# Side-chain substitutions in a nanobody against a putative lumazine-binding protein

The site on this putative lumazine-binding protein from Pseudomonadota poses a problem of mixed chemistry. Aliphatic and aromatic side chains lie among arginines, a glutamate and polar loops, so a binder must cover nonpolar surface without leaving buried charges or hydrogen-bonding groups unpaired. All structures and effects on binding described here come from computation, not experiment.

Target sequence: MNEIQTIATAINGYFDLMYEADDSRFPDVFHEASLIHGLREGKLTAWSASEFRDVMRNRPSPASLKSPRDQEILSIEHTLPDLASAKVRVRIGQIGFLDHLTYHRVDGKWLVTSKAFHVAQIFPTGS

Starting nanobody: EVQLVESGGGLVQAGGSLRLSCVASGITRLSELMAWYRQPPGNERDWVATIYREKTYYADSVKGRFTVSRDNAKNTLYLQMNSLEPEDTATYYCWDELREIWGQGTLVTVSS

The two are predicted to dock like this:
Amino acid sequence: MNEIQTIATAINGYFDLMYEADDSRFPDVFHEASLIHGLREGKLTAWSASEFRDVMRNRPSPASLKSPRDQEILSIEHTLPDLASAKVRVRIGQIGFLDHLTYHRVDGKWLVTSKAFHVAQIFPTGS
Amino acid sequence: EVQLVESGGGLVQAGGSLRLSCVASGITRLSELMAWYRQPPGNERDWVATIYREKTYYADSVKGRFTVSRDNAKNTLYLQMNSLEPEDTATYYCWDELREIWGQGTLVTVSS
Repeated sequence: MNEIQTIATAINGYFDLMYEADDSRFPDVFHEASLIHGLREGKLTAWSASEFRDVMRNRPSPASLKSPRDQEILSIEHTLPDLASAKVRVRIGQIGFLDHLTYHRVDGKWLVTSKAFHVAQIFPTGS
Repeated sequence: EVQLVESGGGLVQAGGSLRLSCVASGITRLSELMAWYRQPPGNERDWVATIYREKTYYADSVKGRFTVSRDNAKNTLYLQMNSLEPEDTATYYCWDELREIWGQGTLVTVSS
């Protein structure tokens, strides 16, 4: 499996986490030192990994709502052996997000170390 | 602390109407996206309706019968429910998307 395919596999794990919100899988996707920023309604949100994990525990997961699964890898840039970035779209309920993900390979695992998200679209159905 | 409190639930006969309210406290305004969900007895929570700015969206099962609206001056979200059916029996919850919080729920029971 080449490096791009390995990074894409990590991104699919990210998509699974966003859809299922299986808390036990959070550390398989996010490094504990990761930071998450996002802009909604002109307000910049800034979360640590642990804060985002709590947010995910509280919100309705797409799976729990029987929401359509709608996700796409827009680009992957593998710039150095242990550094990569990806742009993805991911649907959470009625909101389509555009995410910029920074990946580092830490102890042989590709983990998200930074996430920046922005609302990109609203879907007409919540499920 | 921000809290959402639903009210207006109760027992109603099939074909009747109810208006639910969700009052937000601890904030200056509702988020741009507010939604209603419901949990029928013994079932998972289902999406009912969403208001996003001036646009409204409805689950197929309630389209034409339910209307979501809001009064930003009162920080209140509404759900007008008409032509109620026994299948509408559920606990109804409001959801504030920006703050990612639920209300406590209000029970609606529709008798045949």

Numbering is sequential along each chain and follows no antibody scheme. Residues belong to the nanobody unless marked as the target's. Each variant is compared with the template, the best design up to that point.

## 1. R99→K and E100→W

Together, these CDR3 substitutions are predicted to leave binding about the same. K99 forms a salt bridge with target E41, where R99 had no stable partner. Position 100 trades a salt bridge with target R40 and a backbone hydrogen bond to target N58 for packing against target V55, R59 and F97. The nanobody shifts, and the gains and losses may cancel. The starting design remains the template.

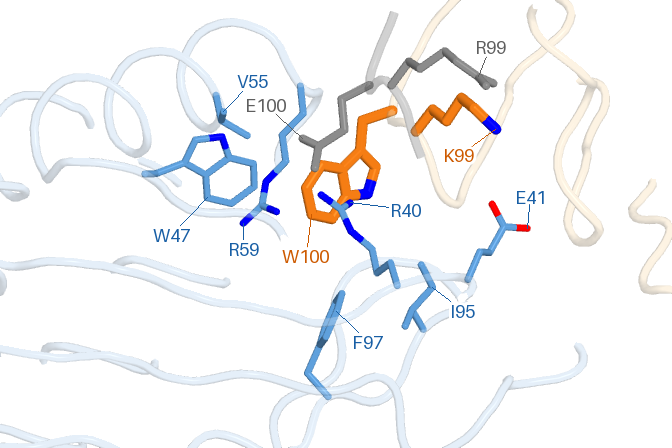
E100→W and R99→K near target R40, E41, V55, R59 and F97, with old side chains gray, new ones orange and target residues blue. Only one of the repeated predictions is pictured each time, with dashes for its possible hydrogen bonds; some don't hold up in repeat predictions, and the text doesn't count them.

## 2. E32→D and Y57→L

This pair, in CDR1 and CDR2 respectively, is predicted to weaken binding. The shorter D32 loses the packing and backbone hydrogen bond that E32 made with target E41. Y57 lay against target I122 and P124, whereas L57 only grazes target Q94 in a shifted pose. Either loss could be responsible.

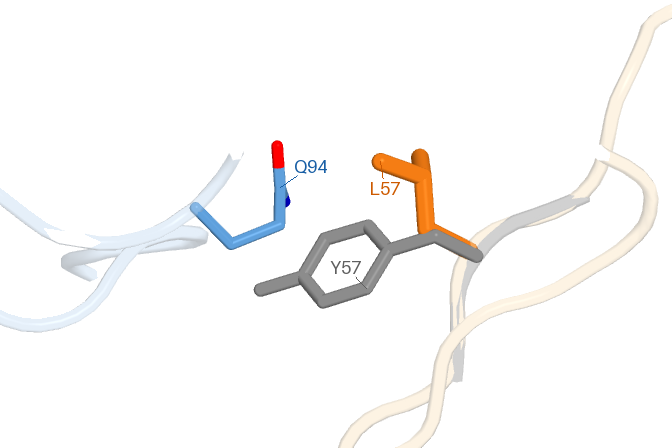
Y57→L beside target Q94, with the old binder superposed on the new pose.

## 3. S31→N and L33→T

Changing these two CDR1 residues is predicted to weaken binding sharply. In the template, S31 scarcely reaches target E41, while L33 rests on target I95. The variant cannot be placed reliably, but a small, polar threonine plausibly covers an isoleucine less well than leucine does.

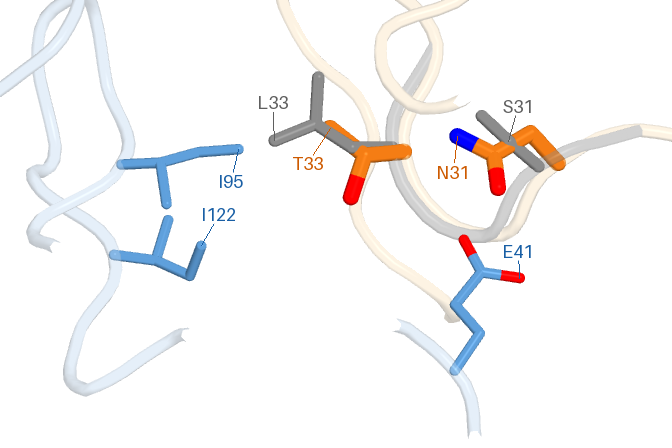
L33→T and S31→N, overlaid on the template's pose, with target E41, I95 and I122.

## 4. L33→I and Y57→W

Much weaker binding is predicted for these CDR1 and CDR2 substitutions. Both preserve the general character of side chains that meet target I95 (L33) and target I122 and P124 (Y57). With no dependable model of the complex, a shape mismatch from the altered branching or larger ring is only a possibility.

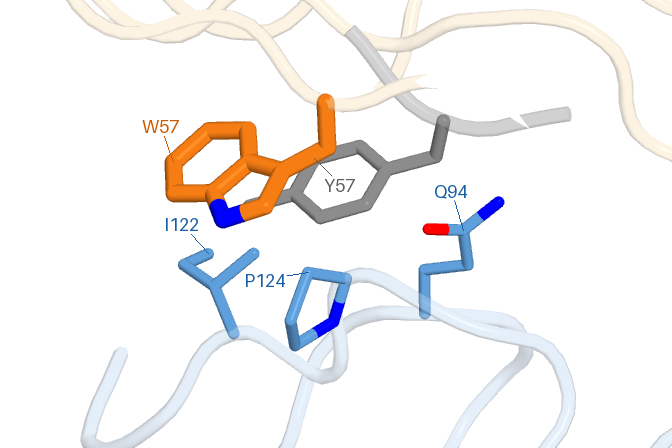
Y57→W with target Q94, I122 and P124.

## 5. Y57→K and E100→K

Lysines at these CDR2 and CDR3 positions are predicted to weaken binding greatly. The new contacts are uncertain. In the template's geometry, K57 would take an aromatic ring away from target I122 and P124, and K100 would replace the salt bridge to target R40 with a probable repulsion.

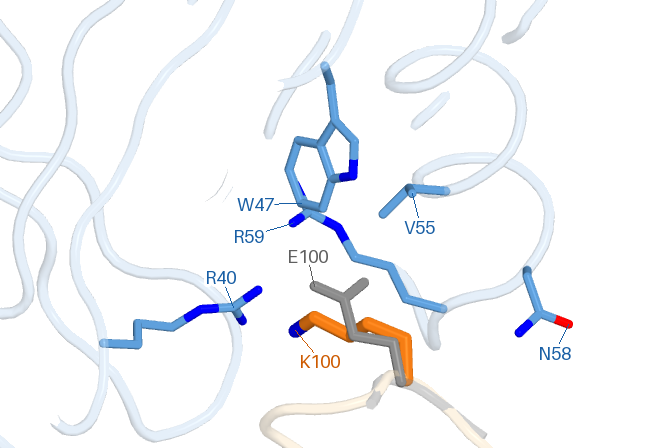
E100→K, superposed on the template's pose, near target R40, N58 and R59.

## 6. Y52→H and E100→L

This CDR2 and CDR3 combination is also predicted to weaken binding severely, and it yields no trustworthy pose. Histidine may offer target I122 less nonpolar surface than Y52 does, and leucine cannot reproduce the ion pair between E100 and target R40.

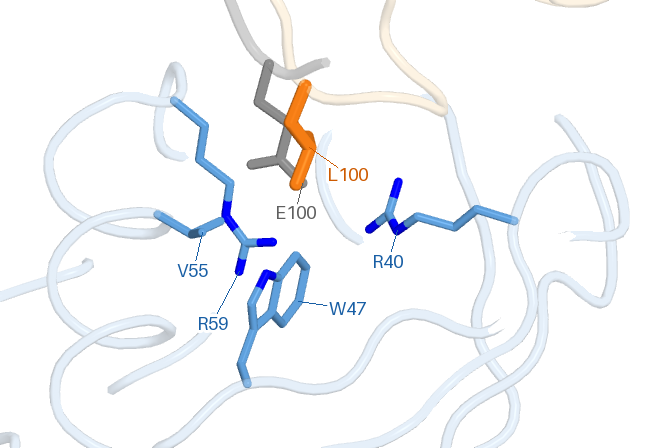
E100→L among target R40, W47, V55 and R59.

## 7. Y57→H and R99→L

Predicted binding falls steeply with these changes in CDR2 and CDR3. The variant's position on the target is unresolved. Because R99 has no persistent contact in the template, suspicion falls on replacing the tyrosine that covers target I122 and P124, although an effect of L99 on its loop cannot be excluded.

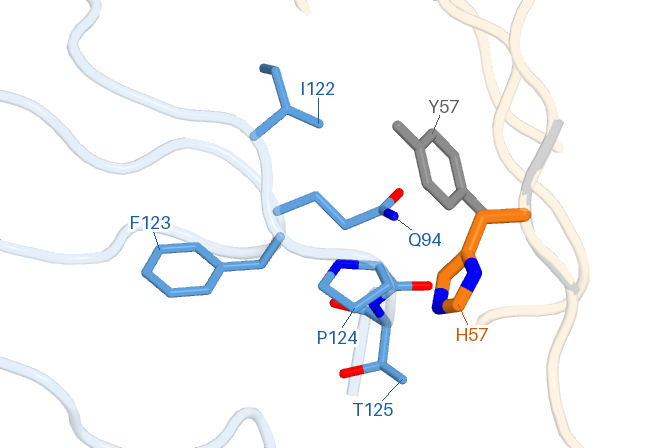
Y57→H, overlaid on the template's pose, with target Q94, I122 and P124.

## 8. A35→V and E100→W

These substitutions, in CDR1 and CDR3, are predicted to strengthen binding. V35 brushes target Q94, where A35 had no lasting contact. W100 gives up the glutamate's polar bonds and settles against target W47, V55, R59 and F97, a setting that suits an indole, which can lie against both nonpolar groups and arginine.

The pose shifts, bringing L33 onto target Q94 and I122 and drawing E32 away from the like-charged target E41. Since W100 brought no net gain in variant 1, the benefit seems to depend on the accompanying residues. This variant becomes the template.

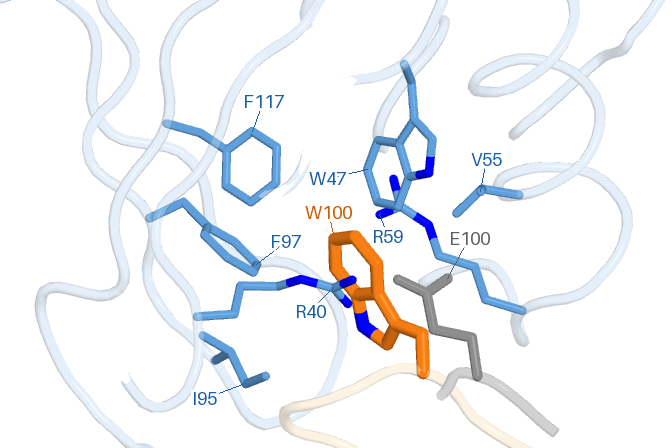
E100→W among target R40, W47, V55, R59 and F97.

## 9. E32→N and E97→Y

Replacing these CDR1 and CDR3 glutamates is predicted to weaken binding markedly. E32 now makes only marginal contact with target E41, but E97 hydrogen-bonds to target Q94, including its backbone, and lies against target I95. No reliable pose emerges, perhaps because a bulky tyrosine cannot preserve those bonds.

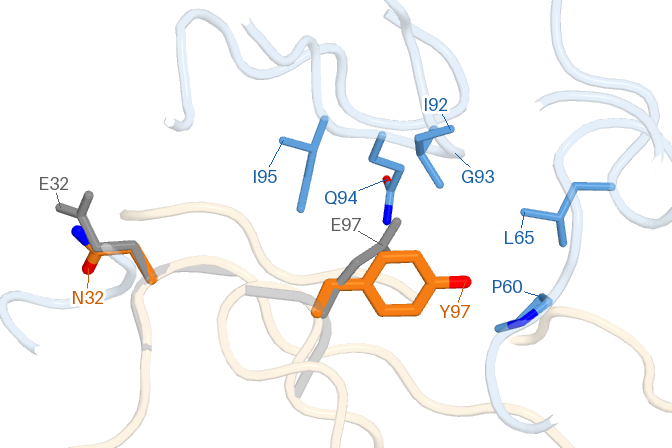
E97→Y and E32→N, superposed on the template's pose, with target G93, Q94 and I95.

## 10. L33→V and Y57→V

A large loss of binding is predicted for valines at these CDR1 and CDR2 positions. In the template, L33 spans target Q94, I95 and I122, and Y57 meets target P124 and S127. Valine may be too short at either site, though the modelled complex is too uncertain to show it.

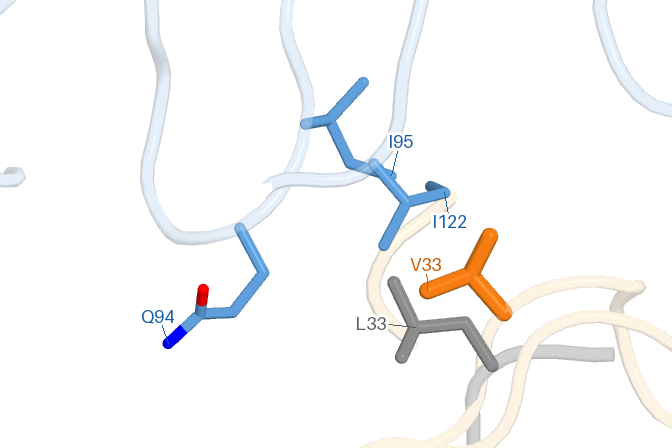
L33→V with target Q94, I95 and I122.

## 11. R29→P and R99→K

Exchanging these arginines in CDR1 and CDR3 is predicted to weaken binding. P29 loses the salt bridge to target E41. R99, which in this template makes a backbone hydrogen bond to target R40 and leans on target E41, gives way to a lysine that hardly reaches either. E32 also returns to target E41, regaining a backbone hydrogen bond but bringing like charges together.

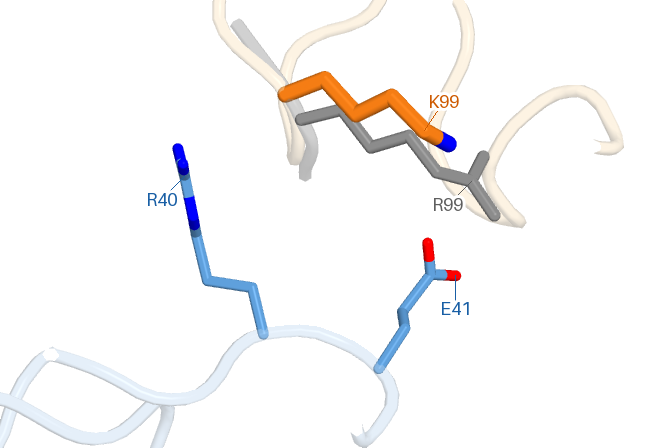
R99→K beside target R40 and E41.

## 12. R29→V and S31→H

Predicted binding is essentially unchanged by this CDR1 pair, and the template is kept. H31 rests against target E41 as S31 did, while V29 forfeits the salt bridge to it. Among other rearrangements, framework D46 pairs with target K66. The R29 bridge thus appears replaceable, so its loss alone may not explain variant 11.

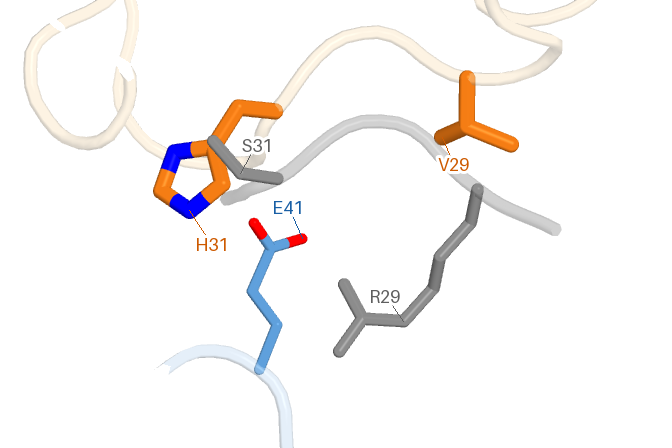
S31→H and R29→V near target E41.

## 13. R99→T and W100→L

Shrinking these neighbouring CDR3 residues is predicted to weaken binding drastically. The variant has no credible pose. Leucine probably cannot span target W47, V55, R59 and F97 as the indole does, and threonine may lose the contact that R99 makes with target E41.

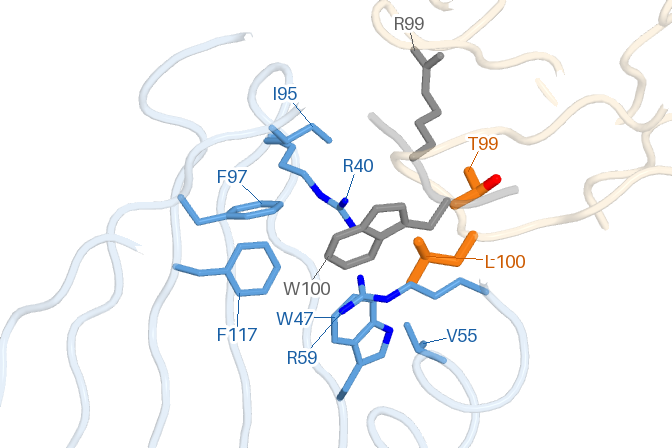
W100→L and R99→T with target R40, W47, V55, R59 and F97.

## 14. E32→K and L98→F

This CDR1 and CDR3 pair is predicted to strengthen binding. F98 keeps the leucine's contacts with target E41, I95 and V119, extends to target I122 and adds a backbone hydrogen bond to target R40. K32, like E32, only skims target E41, but its charge is now complementary. Broader nonpolar coverage, better electrostatics and a new salt bridge between D46 and target K66 could all contribute. Both substitutions pass into the template.

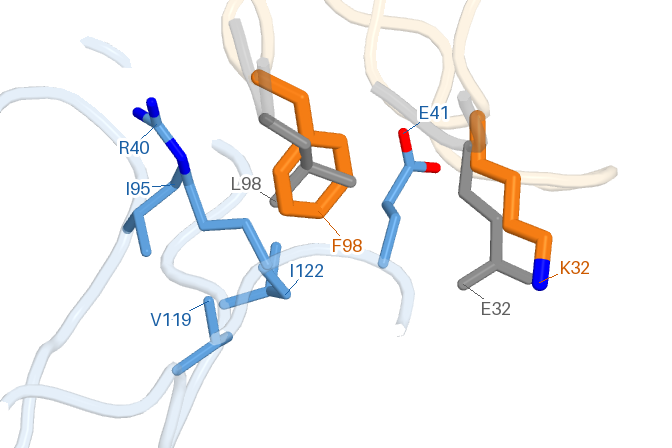
L98→F and E32→K with target R40, E41, I95, V119 and I122.

## 15. F98→R and W100→Y

These CDR3 substitutions are predicted to weaken binding substantially. R98 gains a salt bridge with target E41 but abandons target I95, V119 and I122. Y100 hydrogen-bonds to target R40 and R59 and contacts target W47 and V55, yet no longer reaches target F97. The added polar bonds apparently fail to repay the lost hydrophobic packing.

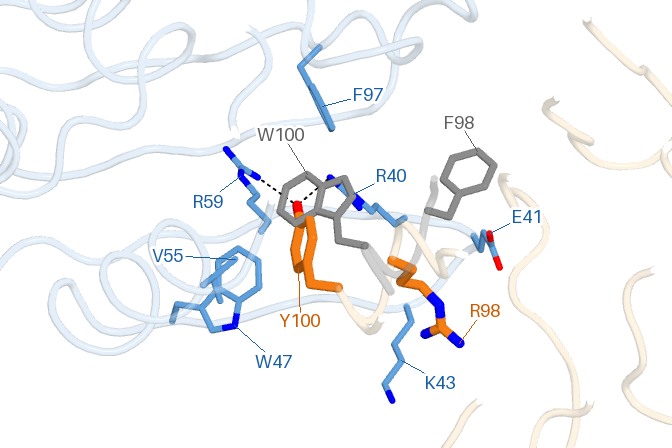
W100→Y and F98→R with target R40, E41, V55, R59 and F97.

## 16. Y57→V and F98→W

Far weaker binding is predicted for this CDR2 and CDR3 combination, so the template stands. The new contacts cannot be assigned with confidence. Valine removes the ring that covers target P124 and T125, and tryptophan may be too large for the space F98 occupies beside target I95, V119 and I122.

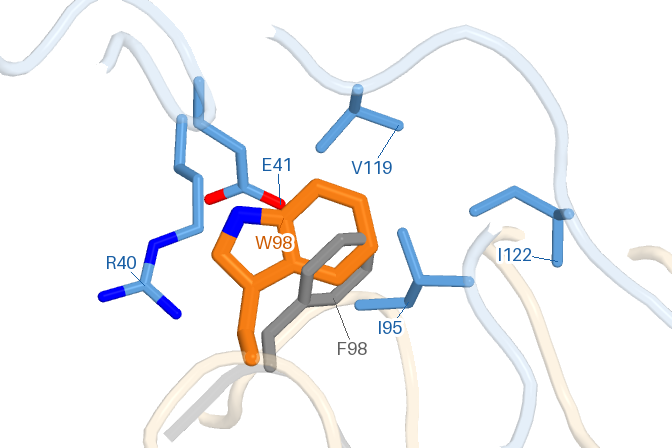
F98→W with target R40, E41, I95, V119 and I122.

## The resulting design and the target's preferences

Variant 14 is the best design overall. It carries E32→K, A35→V, L98→F and E100→W, and is predicted to bind far more strongly than the starting nanobody, through a confidently modelled interface.

Final sequence: EVQLVESGGGLVQAGGSLRLSCVASGITRLSKLMVWYRQPPGNERDWVATIYREKTYYADSVKGRFTVSRDNAKNTLYLQMNSLEPEDTATYYCWDEFRWIWGQGTLVTVSS

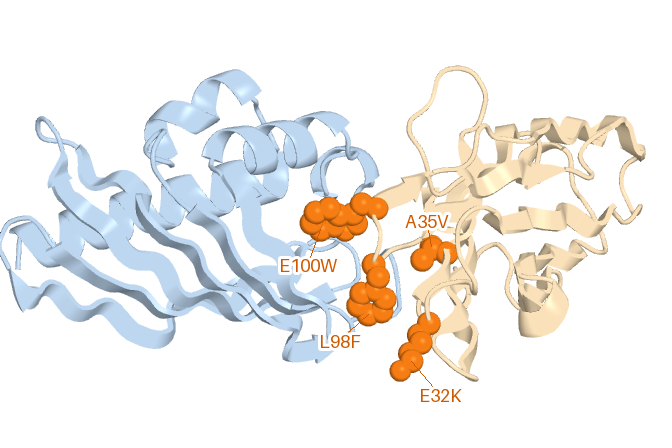
The final complex, with the target pale blue, the binder pale orange and side chains that differ from the start as orange spheres.

The predictions favor two aromatic residues in CDR3: phenylalanine at 98, over target I95, V119 and I122, and tryptophan at 100, against target V55, R59 and F97. These arrive with K32 and V35 respectively, and because all substitutions are paired, individual contributions remain inferences.

Around them, the models favor keeping L33 and Y52 on target I122, Y57 on target P124 and T125, and the hydrogen bonds from E97 and T50 to target Q94. Framework Y37, W47 and W102 add packing and D46 adds a salt bridge, although no variant alters them. Position 29 appears more tolerant, accepting valine alongside H31.

The predictions argue against replacing L33 or Y57, since every variant that does so fares worse, even with similar side chains. They also disfavor the combinations that put tyrosine at 97, arginine or tryptophan at 98, or lysine, leucine or tyrosine at 100. Despite the charges at this site, the models prefer well-fitted nonpolar contact to salt bridges gained at its expense.